Student: What is the starting design, and how does it sit on its target?

The target, a bacterial DUF86 domain-containing protein: MTNPSPLPRLTDIVEAIERIYKALGNISTFDDFKTDWQLQWIVERGVEIVSEASRHLSVELKERHPDIPWPKVAGIGNIIRHDYENVSLPIMWRLLEEYLPALEKVCRHELEVEIARRKTQQ

The starting minibinder: MKLTKEQIKALRKWAEKVAKESKDELAIFSAESLLKAIEKYEESGGEDPEASKQLVAHAAAFLYLMYLIA

In silico complex, binder last:
């Protein structure tokens, strides 16, 4: 009864979200995002990492955080991999605006819990 | 994935409504992009493989965005 450690996946998510927000800087509108192809590439890669890592988190972890729409997060990676000429721009922007702040908070919390758990088991 | 004529008709109707009535700029952008892809596909008589791929991609993205908003 050993689940793989969530540490690598939680770390991937937190770091990807941090890089996205750093790259965004002061950009706060879809119109500005829509015209910045280098930012779009950074965000696209970060969102791919987040979506893929989230699929590897345990059901038990996800059930502790039902306010996160885990199926919606997990599905974005499939759409992005089929992207064609700005097809996924509104999807990526919606994720940035609505889902990433709460997801980062949850994943940072779970990362801290797992680190503490590992200390008590050693 | 292949779209039938009936599916394209339903998607056009939905996208036209979203483009006209929505206050969500992301939904409008996606709906308008889908409508353009439908137009290009229909101009080719359904015979342009690239227009067909574009239509499927825009339809999937539009549907997924509607799912995200729901």
């Amino acid at each position: 009864m050993t689940n793989p450690s969530p540490l690598p996946r939680l770390t991937d998510i937190v770091e990807a979200i941090e890089r996205i927000y750093k790259a965004l800087g002061n950009i706060s509108t879809f119109d500005d995002f829509k015209t910045d192809w280098q930012l779009q590439w950074i965000v696209e890669r970060g969102v791919e990492i987040v979506s893929e890592a989230s699929r590897h988190l345990s059901v038990e972890l996800k059930e502790r955080h039902p306010d996160i729409p885990w199926p919606k997060v997990a599905g974005i990676g499939n759409i992005i991999r089929h992207d064609y000429e700005n097809v996924s721009l509104p999807i990526m922007w919606r994720l940035l605006e609505e889902y990433l702040p709460a997801l980062e908070k949850v994943c940072r919390h779970e990362l801290e819990v797992e680190i503490a758990r590992r200390k008590t088991q050693q | 994935m292949k779209l039938t004529k009936e599916q394209i008709k339903a998607l056009r109707k939905w996208a036209e409504k979203v483009a006209k009535e929505s206050k969500d700029e992301l939904a409008i952008f996606s709906a308008e992009s889908l409508l353009k892809a439908i137009e290009k596909y229909e101009e080719s008589g359904g015979e342009d493989p690239e227009a067909s791929k574009q239509l499927v991609a825009h339809a999937a993205a539009f549907l997924y965005l509607m799912y995200l908003i729901a």

Tutor: All structures and binding effects here are computed, and none is measured. The binder's second helix rests L26 and F29 against target F30 and P90, while nearby D24 forms a salt bridge with target R94. Its third helix lays Y64, L65 and L68 across a largely nonpolar patch around target I91, and its tail hydrogen-bonds to target K72.

Student: What happens in the first trial, with E25D, F29E, A60R and I69L?

Tutor: The modelled interface deteriorates sharply, and no reliable placement emerges. Binder F29 lay against target F30, K34 and P90, so swapping its ring for a charge may be costly, though any of the replacements could contribute.

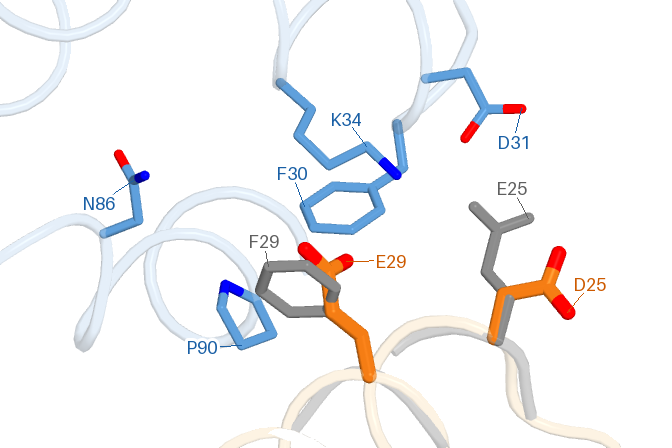
F29E and E25D overlaid on the parent's pose near target F30, K34 and P90, with old side chains gray, new ones orange and target residues blue. Here and below, any dashes link polar atoms that lie close in one sampled model; a bond that most other predictions lack is treated as absent in the text.

Student: What about F29L, Y64R, L68M and A70G?

Tutor: A large predicted loss, leaving the binder's position uncertain. Binder Y64 covered target G75, I76, I79 and I91, a surface probably ill suited to arginine, but its effect is not isolated.

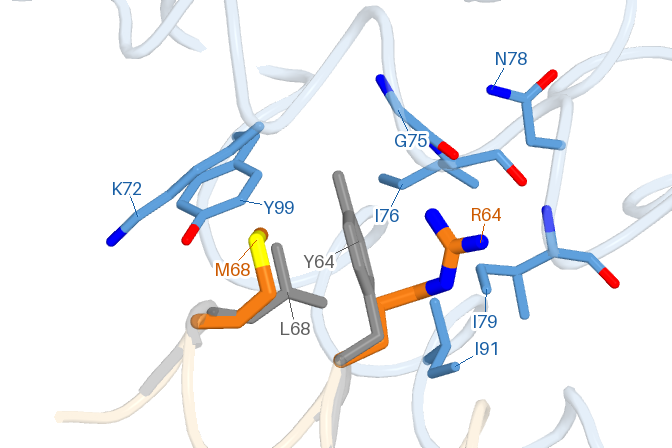
Y64R and L68M overlaid on the parent's pose near target K72, I76 and I91.

Student: And A57R with L68F?

Tutor: The calculation strongly disfavors the pair and cannot settle on an arrangement. Binder L68 nestled among target K72, I91, R94 and Y99, while A57 grazed target Y84 and V87. Either larger side chain might crowd its surroundings.

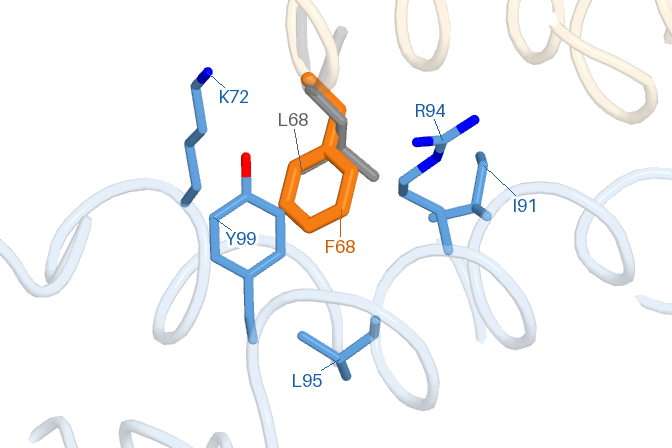
L68F beside target K72, I91, R94 and Y99.

Student: How does L26P fare?

Tutor: The modelled interface improves, making this the parent sequence. Proline keeps leucine's contacts with target F30, P90 and W93 but not R94, and binder D24 loses its salt bridge. Meanwhile binder S30 meets target P90, and binder I69 meets target R94. Proline often suits a helix's first turn, so it may steady this one while letting it sit closer.

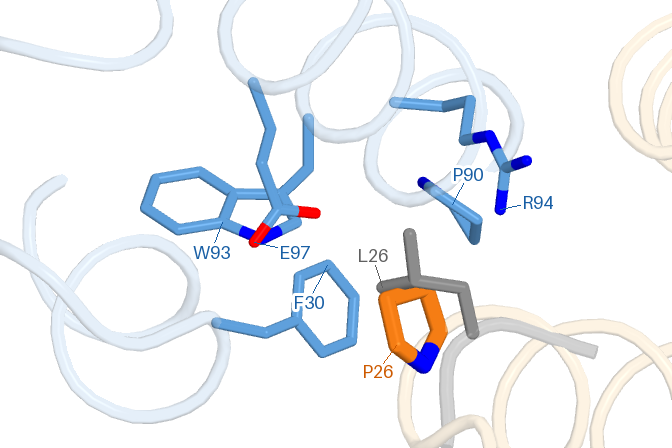
L26P near target F30, P90, W93 and R94.

Student: What does F29Y do?

Tutor: The prediction is essentially unchanged, so the parent sequence stays. Tyrosine touches target F30, K34 and P90 just as phenylalanine does, suggesting the shared ring is what counts.

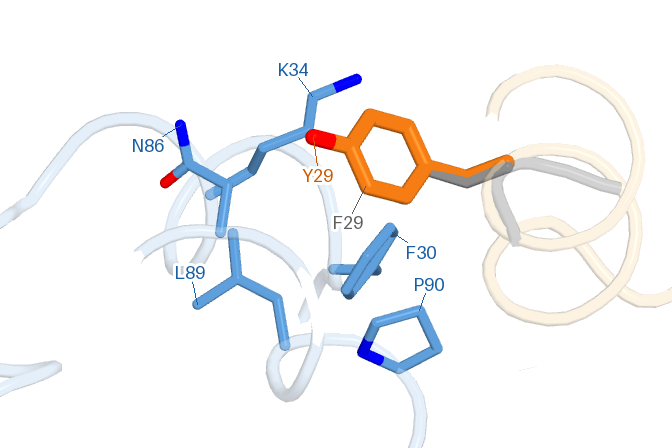
F29Y beside target F30, K34 and P90.

Student: And F29Y together with S30F?

Tutor: That is far inferior by the score, with no dependable docking. Since F29Y alone is neutral, suspicion falls on S30F. The binder's serine sits against target P90, where a bulky ring probably lacks room.

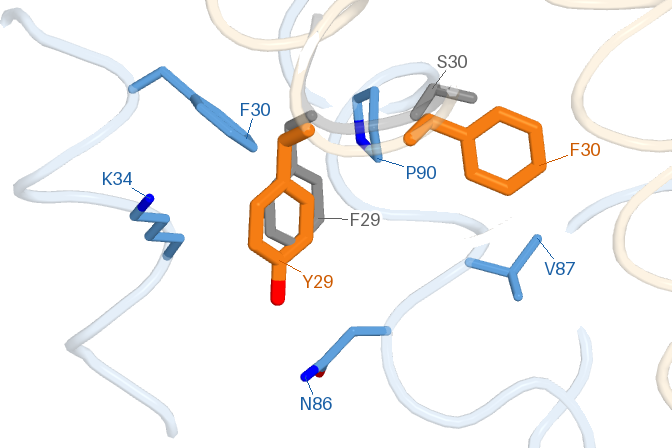
F29Y and S30F near target F30, V87 and P90.

Student: What comes of I69K?

Tutor: It brings a large predicted loss, and the binder has no clear placement. Isoleucine leaned on target R94. Lysine would put a positive charge beside that arginine, so repulsion is a plausible cause.

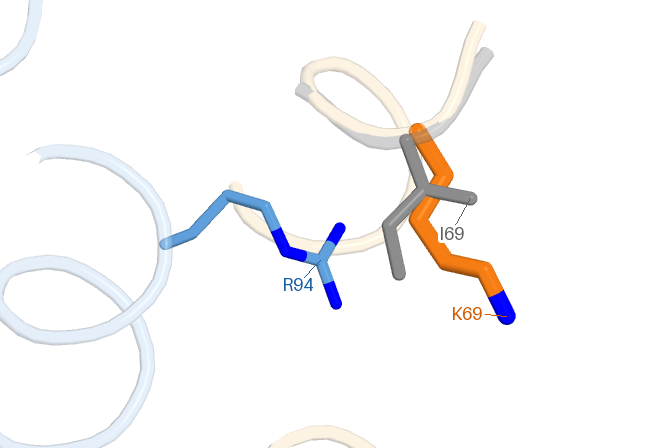
I69K beside target R94.

Student: How about E25D and S30K?

Tutor: The modelled interface deteriorates greatly, and its geometry becomes uncertain. Binder E25 lay near the like charge of target D31, and aspartate keeps that charge. Lysine at binder position 30 may crowd target P90, although the two effects cannot be separated.

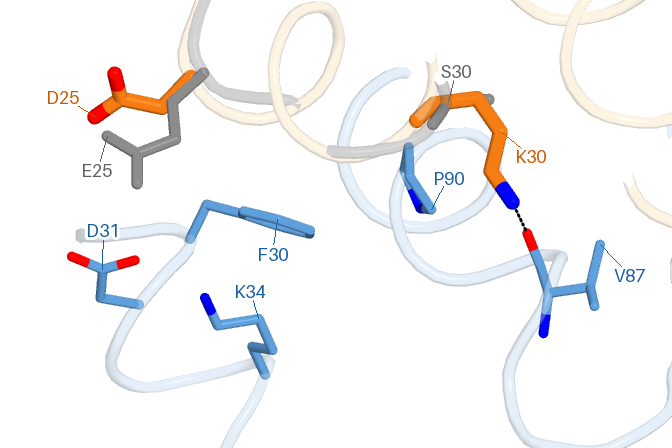
S30K and E25D near target D31 and P90.

Student: What follows from P26I?

Tutor: It is disfavored by the calculation. Isoleucine still touches target F30, P90 and W93, and binder D24 even regains its salt bridge, so the contacts don't explain the loss. With leucine also trailing proline, backbone shape may matter here.

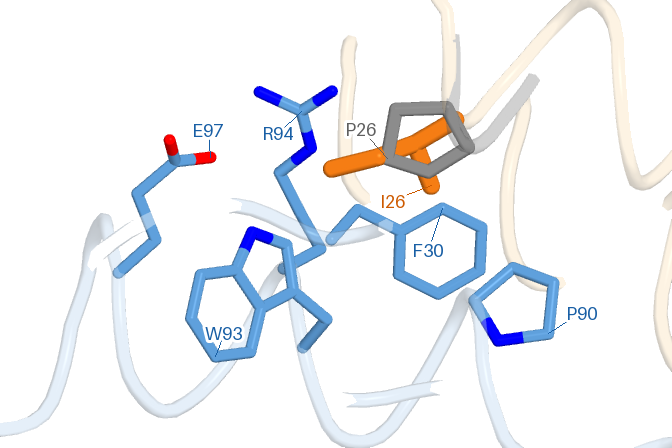
P26I near target F30, P90 and W93.

Student: And H58N?

Tutor: A predicted gain, and it is carried forward. The binder's histidine pressed against target V87, whereas asparagine only brushes it. Perhaps the smaller side chain lets the helix settle more comfortably.

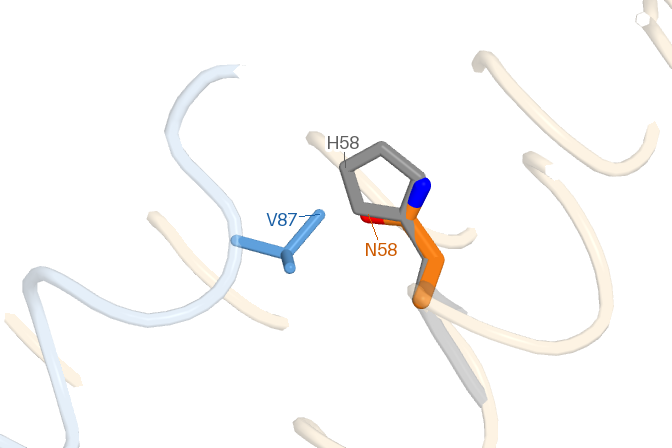
H58N beside target V87.

Student: What about M1G with I69M?

Tutor: This pair is superior by the score and joins the parent sequence. Binder position 1 has no lasting target contact either way, while methionine, like isoleucine, lies against target R94. A flexible, uncharged chain may fit the arginine's hydrocarbon stem better, but neither replacement is tried alone.

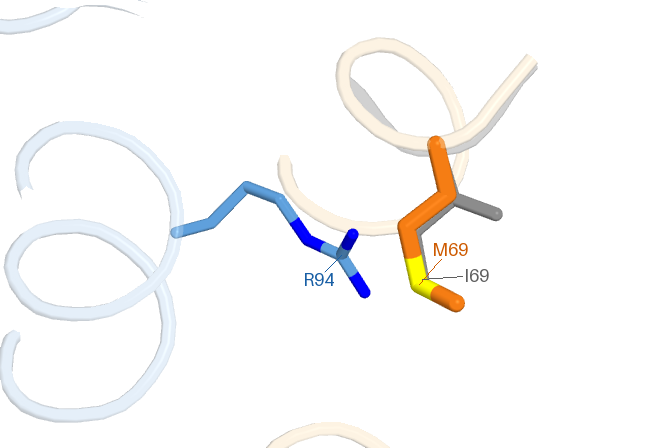
I69M beside target R94.

Student: How do D24N, N58G, Y64F and L68A turn out?

Tutor: They are heavily disfavored, with no trustworthy model of the complex. Binder D24, which pairs with target R94 again in the parent sequence, loses its charge. Y64F removes the hydroxyl that bonded to the target's K72 backbone, L68A strips away bulk near target I91 and Y99, and glycine may loosen the helix. Any could matter.

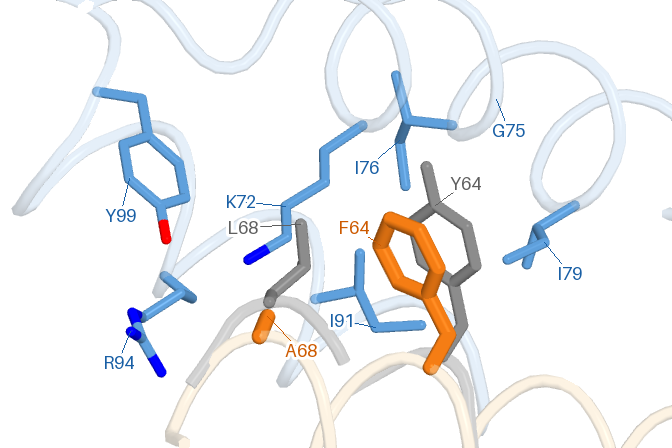
Y64F and L68A near target K72, I91 and Y99.

Student: And K2R, F29Y, K53R and Y64F?

Tutor: The predicted loss is large. Binder F64 keeps the nonpolar contacts but loses the hydrogen bond to the target's K72 backbone. Binder R53 gains fuller contact with target Y84, and binder L68 adds a backbone bond to target K72, without rescuing the design. With F29Y neutral earlier and position 2 away from the target, the missing hydroxyl is a likely, though unproven, cause.

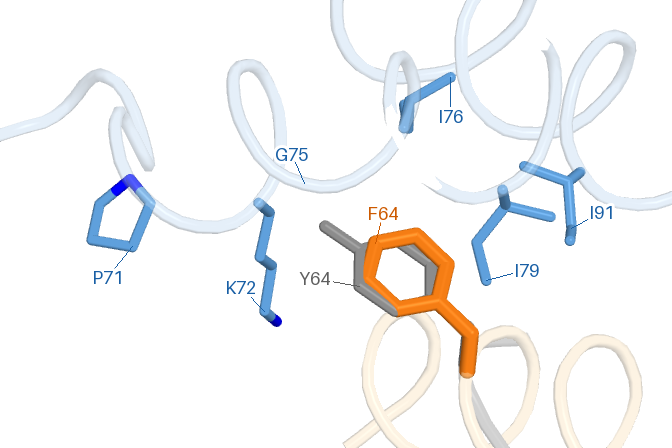
Y64F near target K72, G75, I76, I79 and I91.

Student: What does E16Q change?

Tutor: The calculation rates it about level, and it is not kept. This position in the binder's first helix makes no sustained target contact with either side chain.

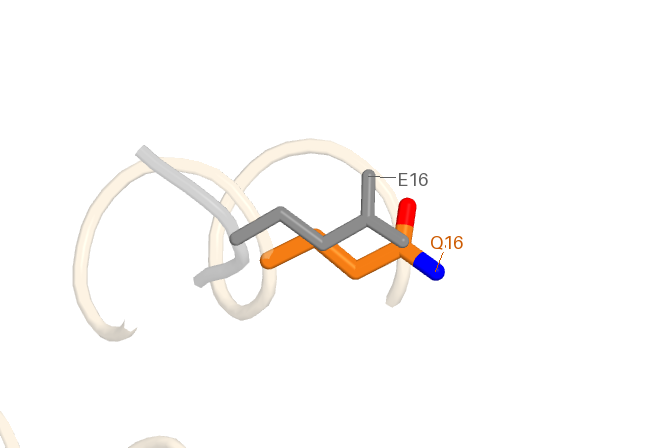
E16Q, with no target residue close enough to be drawn.

Student: What about T4S, F29Y, A60Q and A70S?

Tutor: The modelled interface improves, and all four enter the parent sequence. Binder Q60 lightly touches target H82 as well as I79, which alanine already grazed. Binder Y29 retains the ring contacts, S70 keeps the backbone bond to target K72, and S4 stays clear of the target. These small differences single out no one replacement.

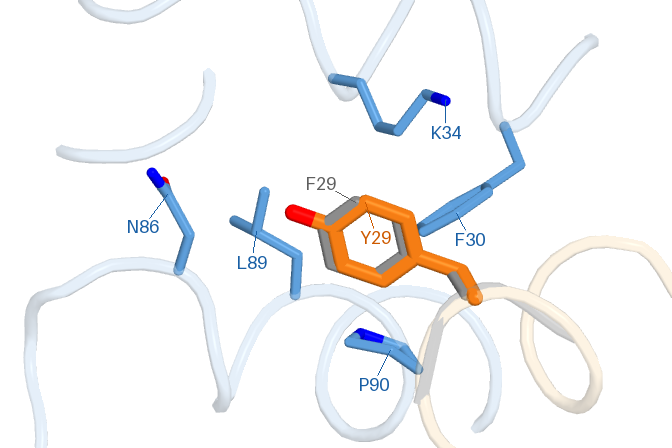
F29Y beside target F30, K34 and P90.

Student: And P26F, A57H, Q60I and Y64M?

Tutor: They score as far inferior, and the binder's location is unresolved. The set removes the proline beside target F30 and P90, enlarges a side chain near target V87, and gives up both the ring and hydroxyl of binder Y64. Their separate costs are unknown.

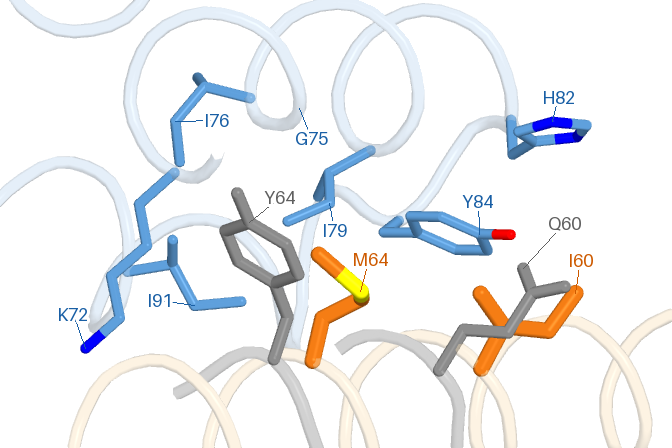
Y64M and Q60I near target K72, I76, I79 and H82.

Student: Which design comes out best overall?

Tutor: The one carrying M1G, T4S, L26P, F29Y, H58N, A60Q, I69M and A70S. It is far superior to the start by the score, and its interface is confidently predicted.

Its sequence: GKLSKEQIKALRKWAEKVAKESKDEPAIYSAESLLKAIEKYEESGGEDPEASKQLVANAQAFLYLMYLMS

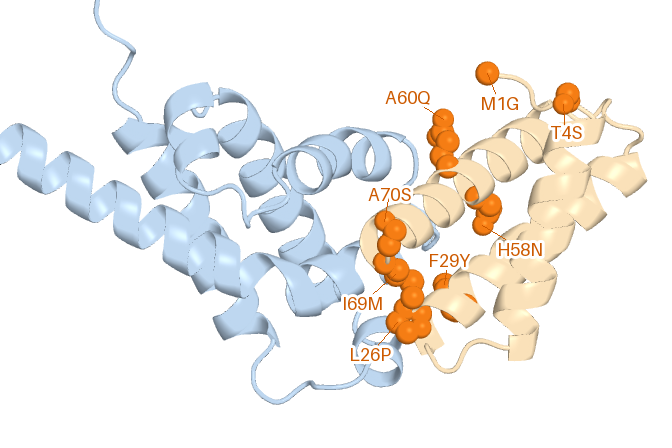
The final complex, with the target pale blue, the binder pale orange and side chains that differ from the start as orange spheres.

Student: So what does this target want from a binder?

Tutor: The predictions favor two groups of contacts. Against target F30 and P90, they favor proline at binder position 26, either phenylalanine or tyrosine at 29, and a small residue at 30. Around target I91, the best design keeps binder Y64, L65 and L68, with the tyrosine hydroxyl bonded to the target's K72 backbone and the binder's tail holding that lysine's side chain. Target R94 is met by acidic D24 and uncharged, largely nonpolar M69, while near target V87 asparagine is preferred to histidine at binder position 58.

The predictions argue against lysine at binder position 69 and bulk at 30. Every variant altering binder Y64 or L68 also fares much worse, though always alongside other replacements, so keeping both is the cautious choice.